How does an antibody grip a surface of strands and loops where acidic and basic side chains lie among polar and greasy ones? It must cover the nonpolar parts while finding partners for the polar groups it shields from water. The target here is a KTSC domain-containing protein from Bacillaceae.

Target sequence: MTNRSDHVAGATINSVSYDEKTYTLYVKFDNNVTHIFHDIPSHIYVALSSQTVDDREQYYEEKLKGQFRSQIIDPNS

Starting antibody Fv: VH: QVQLVQSGSELKKPGASVRISCKASGYGTTSNILNWVRQAPGQGLEWMGWINIYLGMTTYAQAFTGRFVFSLDTSVNTAYLQINSLEAGDTAVYYCARDGPGGSFGMAYWGQGTLVTVSS VL: QSALTQPPSASGSPGQSVTISCTGTSSDISGYSYVSWYQQHPGSAPKLIIYENSKRPSGVPDRFSGSKSGNTASLTVSGLQAEDEADYYCSSSPNGQTDVFGGGTKLTVL

Co-folded model of the target and the binder:
Amino acid sequence: MTNRSDHVAGATINSVSYDEKTYTLYVKFDNNVTHIFHDIPSHIYVALSSQTVDDREQYYEEKLKGQFRSQIIDPNS
Amino acid sequence: QVQLVQSGSELKKPGASVRISCKASGYGTTSNILNWVRQAPGQGLEWMGWINIYLGMTTYAQAFTGRFVFSLDTSVNTAYLQINSLEAGDTAVYYCARDGPGGSFGMAYWGQGTLVTVSS
Amino acid sequence: QSALTQPPSASGSPGQSVTISCTGTSSDISGYSYVSWYQQHPGSAPKLIIYENSKRPSGVPDRFSGSKSGNTASLTVSGLQAEDEADYYCSSSPNGQTDVFGGGTKLTVL
Repeated sequence: MTNRSDHVAGATINSVSYDEKTYTLYVKFDNNVTHIFHDIPSHIYVALSSQTVDDREQYYEEKLKGQFRSQIIDPNS
Repeated sequence: QVQLVQSGSELKKPGASVRISCKASGYGTTSNILNWVRQAPGQGLEWMGWINIYLGMTTYAQAFTGRFVFSLDTSVNTAYLQINSLEAGDTAVYYCARDGPGGSFGMAYWGQGTLVTVSS
Repeated sequence: QSALTQPPSASGSPGQSVTISCTGTSSDISGYSYVSWYQQHPGSAPKLIIYENSKRPSGVPDRFSGSKSGNTASLTVSGLQAEDEADYYCSSSPNGQTDVFGGGTKLTVL
């Protein structure tokens, strides 16, 4: 399955991880930029991590972006 | 019920520094995000940024990326706003405000505000 | 400068309804973003009265209601009472990293 670049904001989600102790969600993109989301309920992580690649990008846009406090970690900045 | 109690008013001269404290009590399972909000006399609310009180990570609004420093002392459940090189335009009431649970709850808990007056 | 536009003032008589608008660009208020509303009486800290576009915190009367349509959020105060006289601010987090407040609306109860 090729990634057709249907992703939003120019990068594809590579991996997702979640720290249940701190309620912190880490979304790493294929360009090595990481978006950190704060105060994430665990059910959002479970739902995001269960999506297909195409559905995951839409879930990210609809349920995460702009709805939680977040930060960007760019290793090249 | 989360309660936020801020330090008392400050009268400062230009060029000085001030540190405002915001002590929390009654924490439950709530947001880790503490905001700082400024209100100049007769003006509206201005968001300054936030700190994650567990991780210590900060975000500053663009206008506040310099002389304004957020920090924590978790041993006493207290957050700090330090303002360096004070200017007359820094005269304002400064609020700490904690997000409600779930991150999208808005700023549910507010301190009483700290007036900082900068005059020569 | 505020990224969210509110009317500077609004007024109504006791028992009436008033609606306060809060308009942004699509990047400031999107279909997925949440808008909050705050009430501030003189000399007091702001108080959250609406979150997640339309939800009320415990203790906020149901005569306060919020909605969002397109790039505009609205706060409606029905059954106006004298104590509703206050400043009202909307807020949004357009990118999840930063917040913006509206410029505020002074509500007068005539």

Numbering runs sequentially along each chain, without an antibody numbering scheme. All structures and outcomes here are computed predictions, untested by experiment. Each step modifies the running best, initially the starting design, and only steps that improve on it are carried forward.

## Step 1: heavy-chain I33Q

Heavy-chain I33, in CDR-H1, rests against target H38 and R69. Would the I33Q variant be preferred over the running best?

Result: No, the running best is predicted to bind better. The variant cannot be placed reliably, but a polar amide probably covers these side chains less well than isoleucine.

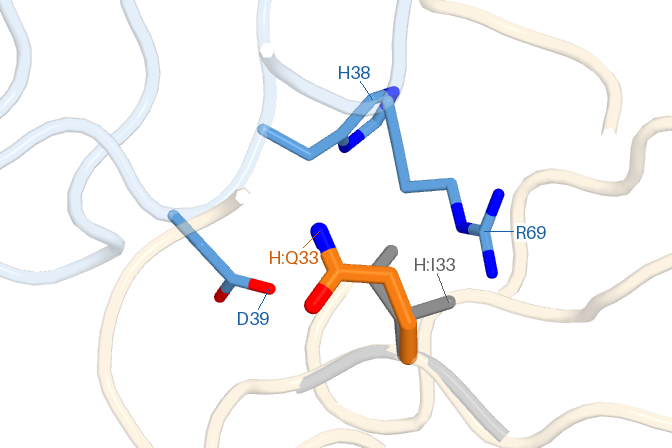
Heavy-chain I33Q overlaid on the earlier pose, with the old side chain gray, the new one orange, and target H38, D39 and R69 blue. Dashes in these pictures mark polar contacts in a single prediction; the description keeps to bonds found in a majority of the models.

## Step 2: heavy-chain W50S and M57F

In CDR-H2, heavy-chain W50 lies against target H38, R69, S70 and Q71, while heavy-chain M57 touches I36 and Q71. What affinity change is expected from W50S with M57F?

Result: A predicted decrease, with no dependable pose. Losing the broad tryptophan ring may leave a hollow, though either substitution could be responsible.

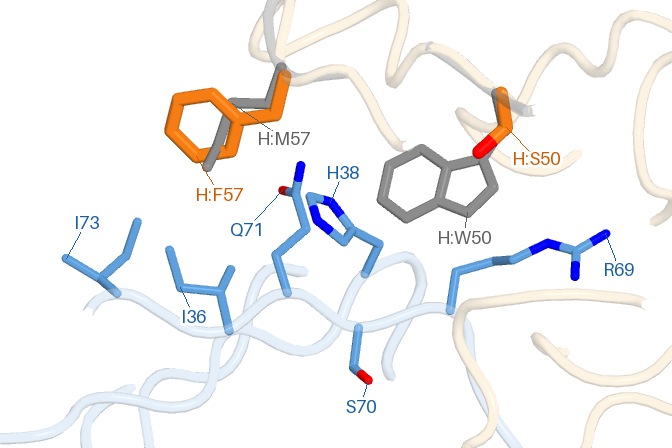
Heavy-chain W50S and M57F overlaid on the earlier pose, near target I36, H38, R69 and Q71.

## Step 3: heavy-chain M57S

Is M57S bad news for binding, given that heavy-chain M57 touches target I36 and Q71?

Result: Yes, predicted binding weakens. The new contacts are uncertain, but serine is probably too short and polar to cover this patch of strand.

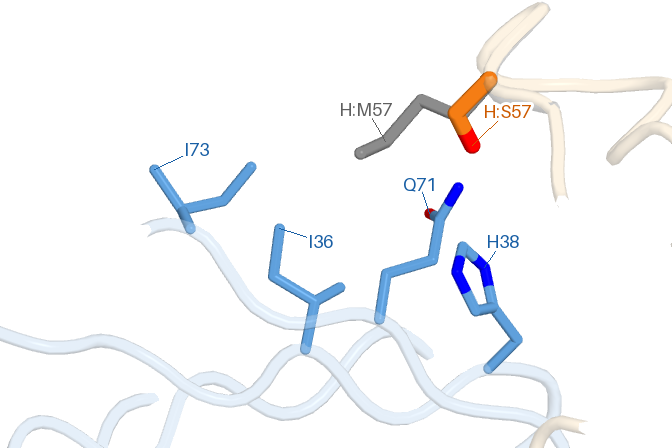
Heavy-chain M57S overlaid on the earlier pose, near target I36, H38 and Q71.

## Step 4: heavy-chain N32R, light-chain P94T

Heavy-chain N32, in CDR-H1, hydrogen-bonds to the target's T22 backbone and, through its own backbone, to D39. Light-chain P94, in CDR-L3, has no lasting target contact. Would N32R with P94T compromise the hold?

Result: Unlikely; the modelled hold stays about the same. Arginine keeps the backbone bond and trades target T22 for contact with Y23, perhaps an even exchange. The threonine finds no steady partner on the target.

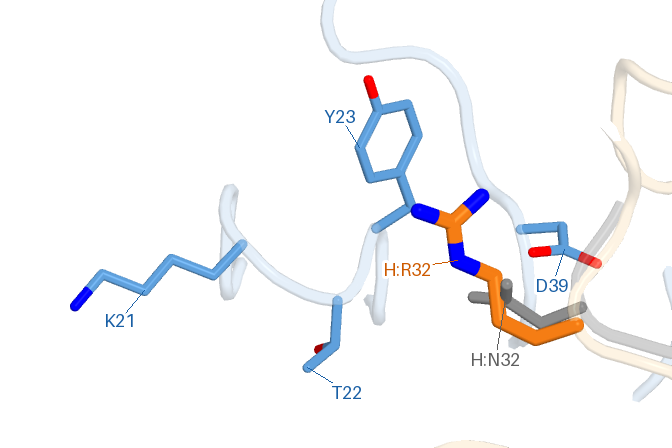
Heavy-chain N32R beside target T22, Y23 and D39.

## Step 5: heavy-chain W50H, light-chain Y32H

Heavy-chain W50 covers the patch around target H38 and R69, and light-chain Y32, in CDR-L1, leans on target E62. True or false: W50H with Y32H makes a weaker binder?

Result: True, it is predicted to be weaker, and no clear pose emerges. The smaller, more polar rings may cover less surface, though their effects cannot be separated.

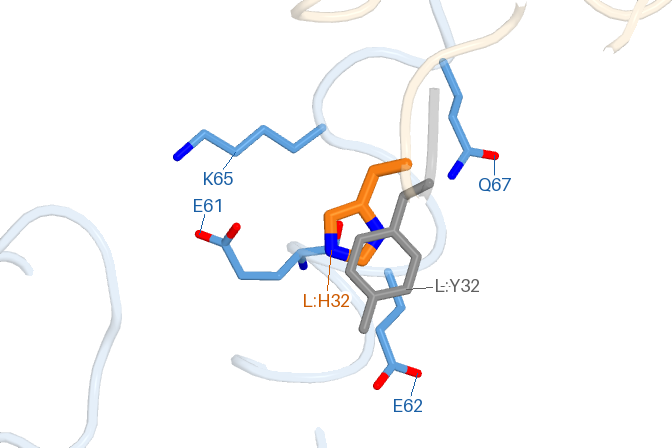
Light-chain Y32H overlaid on the earlier pose, near target E61 and E62.

## Step 6: heavy-chain D99W

Heavy-chain D99, in CDR-H3, forms a salt bridge with target R69. Would the D99W variant be preferred?

Result: No; neither is predicted to bind better. Tryptophan lies against R69, which gains hydrogen bonds from the backbones of light-chain G96 and Q97. These contacts may offset the lost salt bridge.

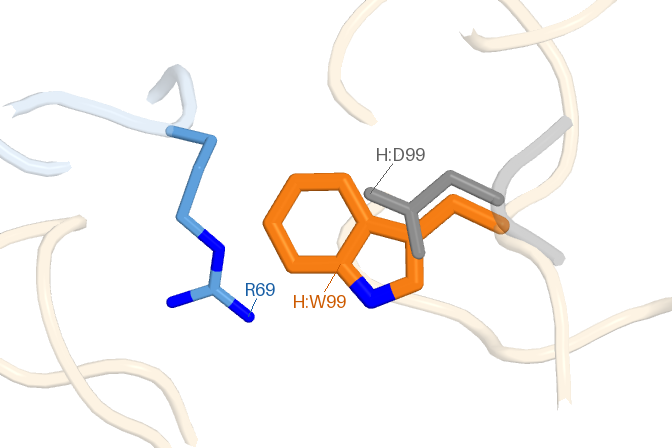
Heavy-chain D99W beside target R69.

## Step 7: heavy-chain N32R

Heavy-chain N32 bonds to target T22 and D39. What affinity change is expected from N32R alone?

Result: None to speak of is predicted. Arginine again swaps the T22 bond for contact with target Y23. The D39 bond uses the binder's backbone, which may explain the tolerance.

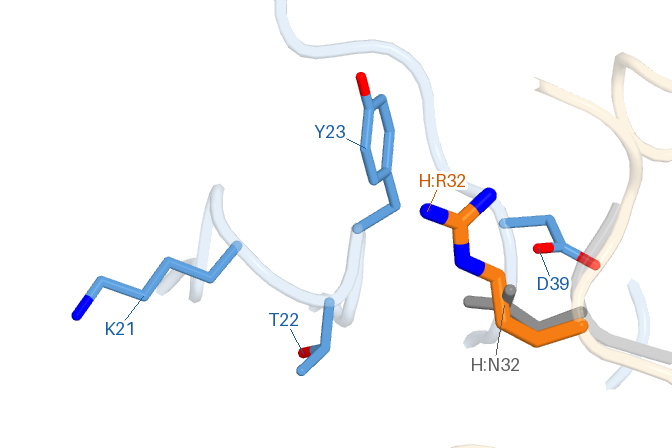
Heavy-chain N32R with target T22, Y23 and D39.

## Step 8: light-chain Y32R

Light-chain Y32 rests on E62 in a target helix. Is Y32R bad news for binding?

Result: No, the prediction is good news, and Y32R enters the running best. Arginine hydrogen-bonds to the backbone of target E61. A long, positive side chain plausibly suits this acidic stretch, although no salt bridge appears.

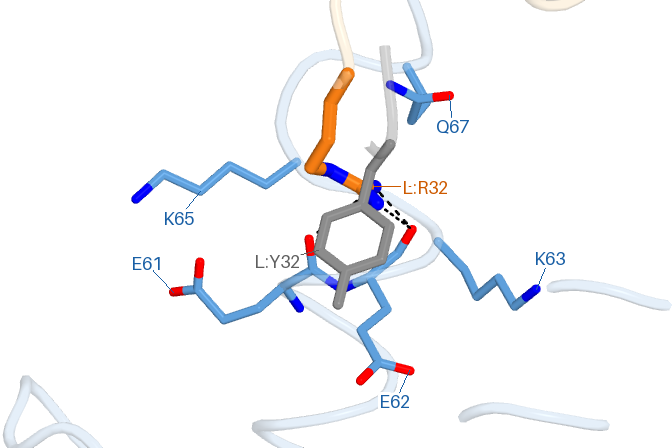
Light-chain Y32R beside target E61 and E62.

## Step 9: heavy-chain Y54V and D99Q

Heavy-chain Y54, in CDR-H2, touches target T22, and heavy-chain D99 pairs with target R69. Would Y54V with D99Q compromise the hold?

Result: Unlikely; the hold is predicted to tighten, and both substitutions are kept. Valine still touches T22, while glutamine and now light-chain S93 hydrogen-bond to R69. Neutral partners may suffice because light-chain D99 also offers R69 a negative charge, but neither substitution can be credited alone.

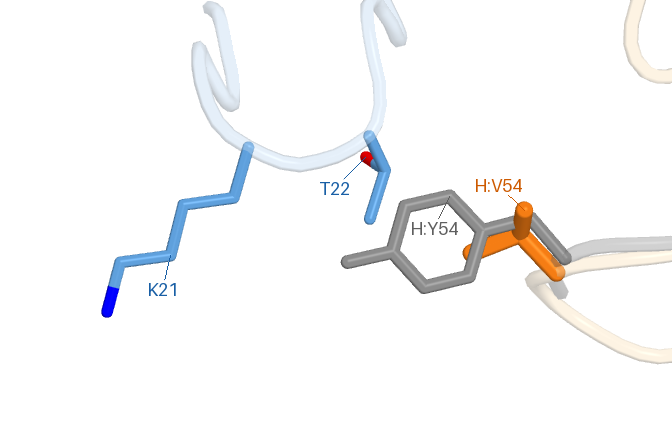
Heavy-chain Y54V beside target K21 and T22.

## Step 10: heavy-chain W50Q and L55Y

Heavy-chain W50 now contacts target H38, R69 and Q71, while L55 in the same loop touches target T22 and T24. True or false: W50Q with L55Y weakens binding?

Result: True, predicted binding is far weaker, with no trustworthy pose. Glutamine probably cannot replace the ring's flat surface, and the bulkier tyrosine may add to the cost.

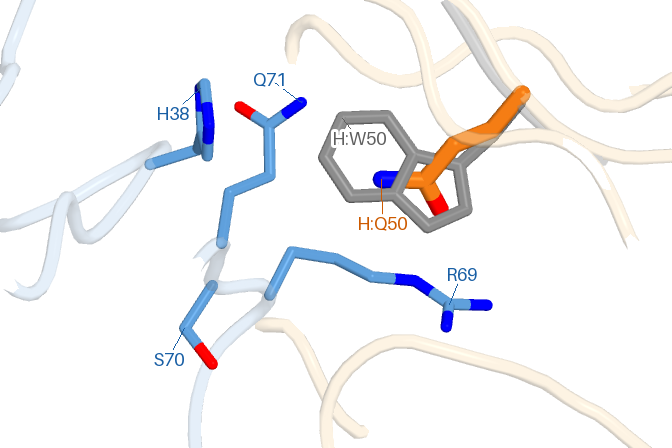
Heavy-chain W50Q overlaid on the earlier pose, near target H38, R69 and Q71.

## Step 11: heavy-chain M57L

Heavy-chain M57 now sits against target I36 and H38. Would the M57L variant be preferred?

Result: No; computed binding is about equal, so methionine stays. Leucine keeps the H38 contact but loses I36. Compared with serine, it suggests that nonpolar bulk matters more here than exact shape.

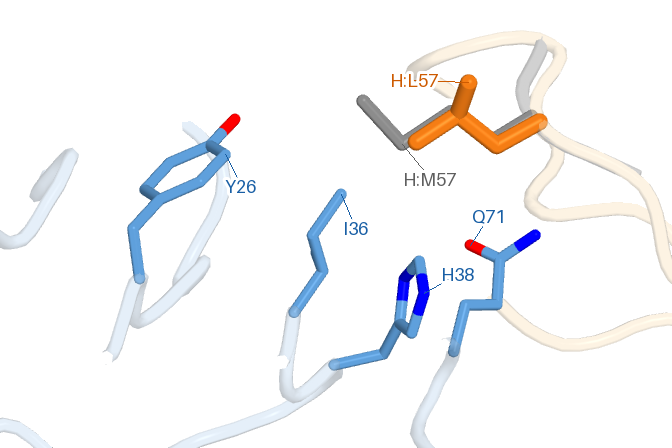
Heavy-chain M57L beside target I36 and H38.

## Step 12: heavy-chain W50E and T59L

Heavy-chain W50 spans target H38, R69 and Q71, and T59, also in CDR-H2, hydrogen-bonds to Q71. What affinity change is expected from W50E with T59L?

Result: A predicted decrease. Glutamate forms a salt bridge with R69, leucine rests on Q71, and heavy-chain M57 loses H38. The charge pair apparently does not repay the lost packing and hydrogen bond.

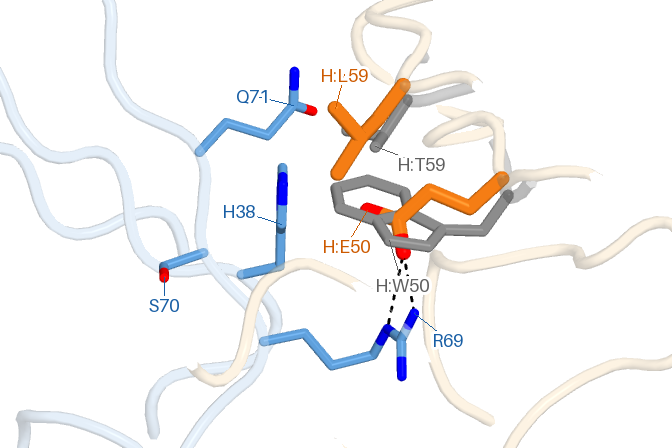
Heavy-chain W50E and T59L beside target H38, R69 and Q71.

## Step 13: heavy-chain W50D and Q99D

Target R69 touches heavy-chain W50 and hydrogen-bonds to heavy-chain Q99. Is W50D with Q99D bad news?

Result: Yes, modelled binding falls steeply. Both aspartates form salt bridges with R69, but light-chain S93 loses its bond there, and heavy-chain M57 shifts from target H38 to Q71. Losing the ring and crowding acids together are both plausible causes.

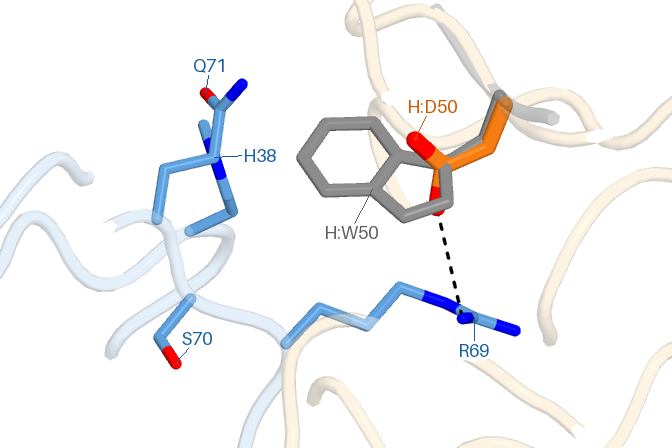
Heavy-chain W50D beside target H38, R69 and Q71.

## Step 14: heavy-chain N35W, light-chain Y34T

Heavy-chain N35, in CDR-H1, only grazes target R69, and light-chain Y34, in CDR-L1, brushes target Q67. Would N35W with Y34T compromise the hold?

Result: Yes, the hold is expected to loosen. Tryptophan still only grazes R69, threonine has no lasting target contact, and heavy-chain M57 gains target Q71. These small shifts do not clearly explain the loss.

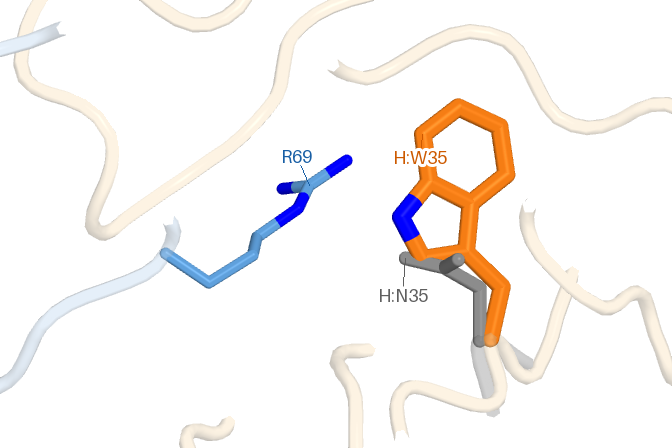
Heavy-chain N35W near target R69.

## Step 15: heavy-chain W50Y and T59S

Heavy-chain W50 covers target H38, R69 and Q71, and heavy-chain T59 bonds to Q71. True or false: W50Y with T59S makes a weaker binder?

Result: True, it is predicted to be much weaker, and its placement is uncertain. Although both substitutions are conservative, the site may need tryptophan's particular shape; the serine could also contribute.

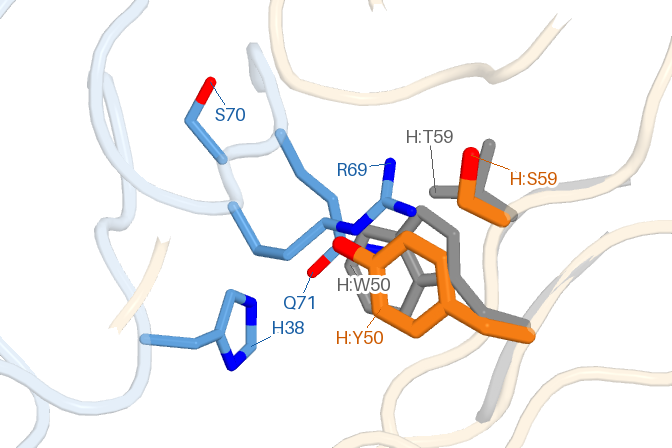
Heavy-chain W50Y and T59S overlaid on the earlier pose, near target H38, R69 and Q71.

## Step 16: heavy-chain T58L and F105L

Heavy-chain T58, in CDR-H2, bonds through its backbone to target Q71. Heavy-chain F105, in CDR-H3, lies against target Q67, F68 and R69. Would T58L with F105L be preferred?

Result: Yes, it is predicted to bind better, and both are kept. The leucines preserve those contacts. New backbone hydrogen bonds link heavy-chain G103 to target D39 and light-chain G96 to R69, while heavy-chain T59 and light-chain S93 lose their bonds. A smaller residue at 105 may let CDR-H3 settle closer, though neither substitution is tested alone.

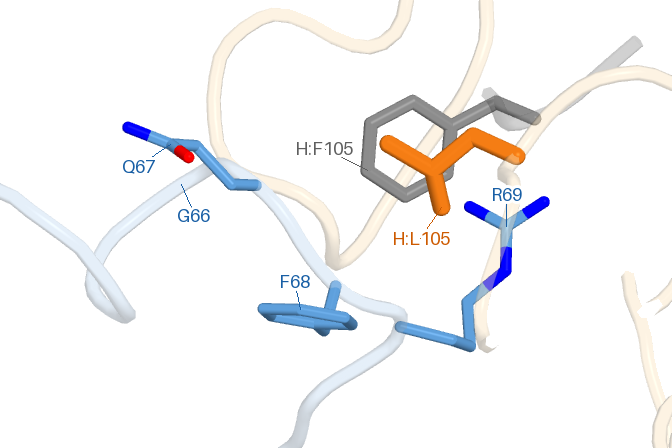
Heavy-chain F105L beside target Q67, F68 and R69.

## Step 17: heavy-chain W50D, light-chain S93W

Heavy-chain W50 still covers target H38, R69 and Q71, while light-chain S93, in CDR-L3, skims target G66 and R69. What affinity change is expected from W50D with S93W?

Result: A large predicted decrease. Both new residues press against R69, aspartate adding a salt bridge. Heavy-chain M57 and T59 regain Q71, but heavy-chain G103 loses target D39. A tryptophan elsewhere seemingly cannot replace the one removed.

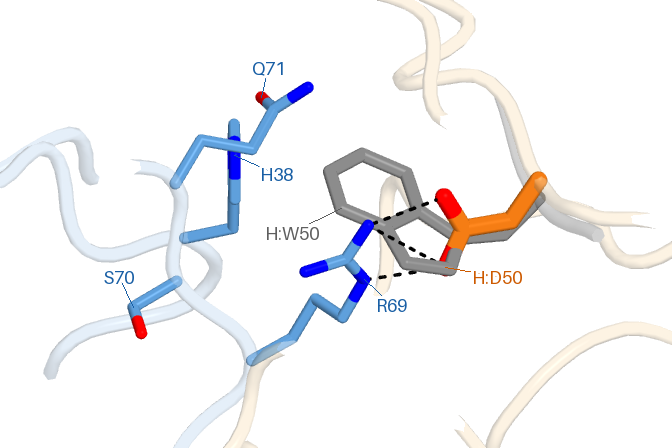
Heavy-chain W50D with target H38, R69 and Q71.

## Which design comes out ahead?

The overall best carries light-chain Y32R and heavy-chain Y54V, T58L, D99Q and F105L. It is predicted to bind far better than the start, with a confidently modelled interface.

Final design: VH: QVQLVQSGSELKKPGASVRISCKASGYGTTSNILNWVRQAPGQGLEWMGWINIVLGMLTYAQAFTGRFVFSLDTSVNTAYLQINSLEAGDTAVYYCARQGPGGSLGMAYWGQGTLVTVSS VL: QSALTQPPSASGSPGQSVTISCTGTSSDISGRSYVSWYQQHPGSAPKLIIYENSKRPSGVPDRFSGSKSGNTASLTVSGLQAEDEADYYCSSSPNGQTDVFGGGTKLTVL

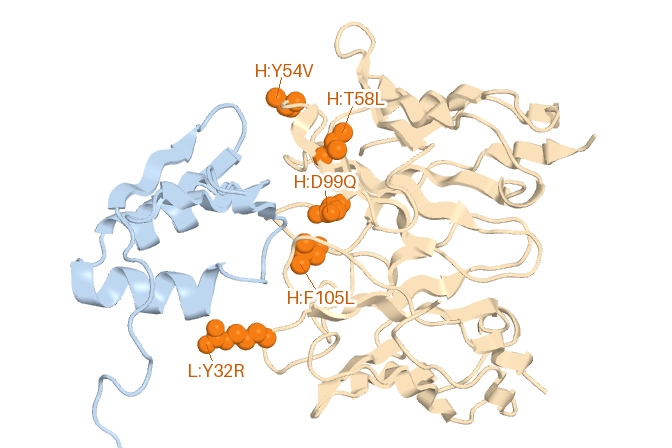
The final complex, with the target pale blue, the binder pale orange and the substituted side chains as orange spheres.

## What does this target want from a binder?

The predictions favor nonpolar cover over target H38 and R69, supplied by heavy-chain I33 and W50, with methionine or leucine at heavy-chain 57. In the best design, R69 also has a salt bridge from light-chain D99 and neutral hydrogen bonds from heavy-chain N35 and Q99 and the light-chain G96 backbone.

Around that core, they favor arginine at light-chain 32, facing the acidic helix. Compact nonpolar residues at heavy-chain 54 and 105 fit the target's loops, although each arrives with a second substitution. Heavy-chain 32 and 58 bond through their backbones and accept the replacements tried.

The predictions argue against glutamine at heavy-chain 33, serine at heavy-chain 57, and heavy-chain N35W combined with light-chain Y34T. Above all, they favor keeping heavy-chain W50. It is never changed alone, but every variant lacking it is predicted to bind worse, even those that gain a salt bridge to R69.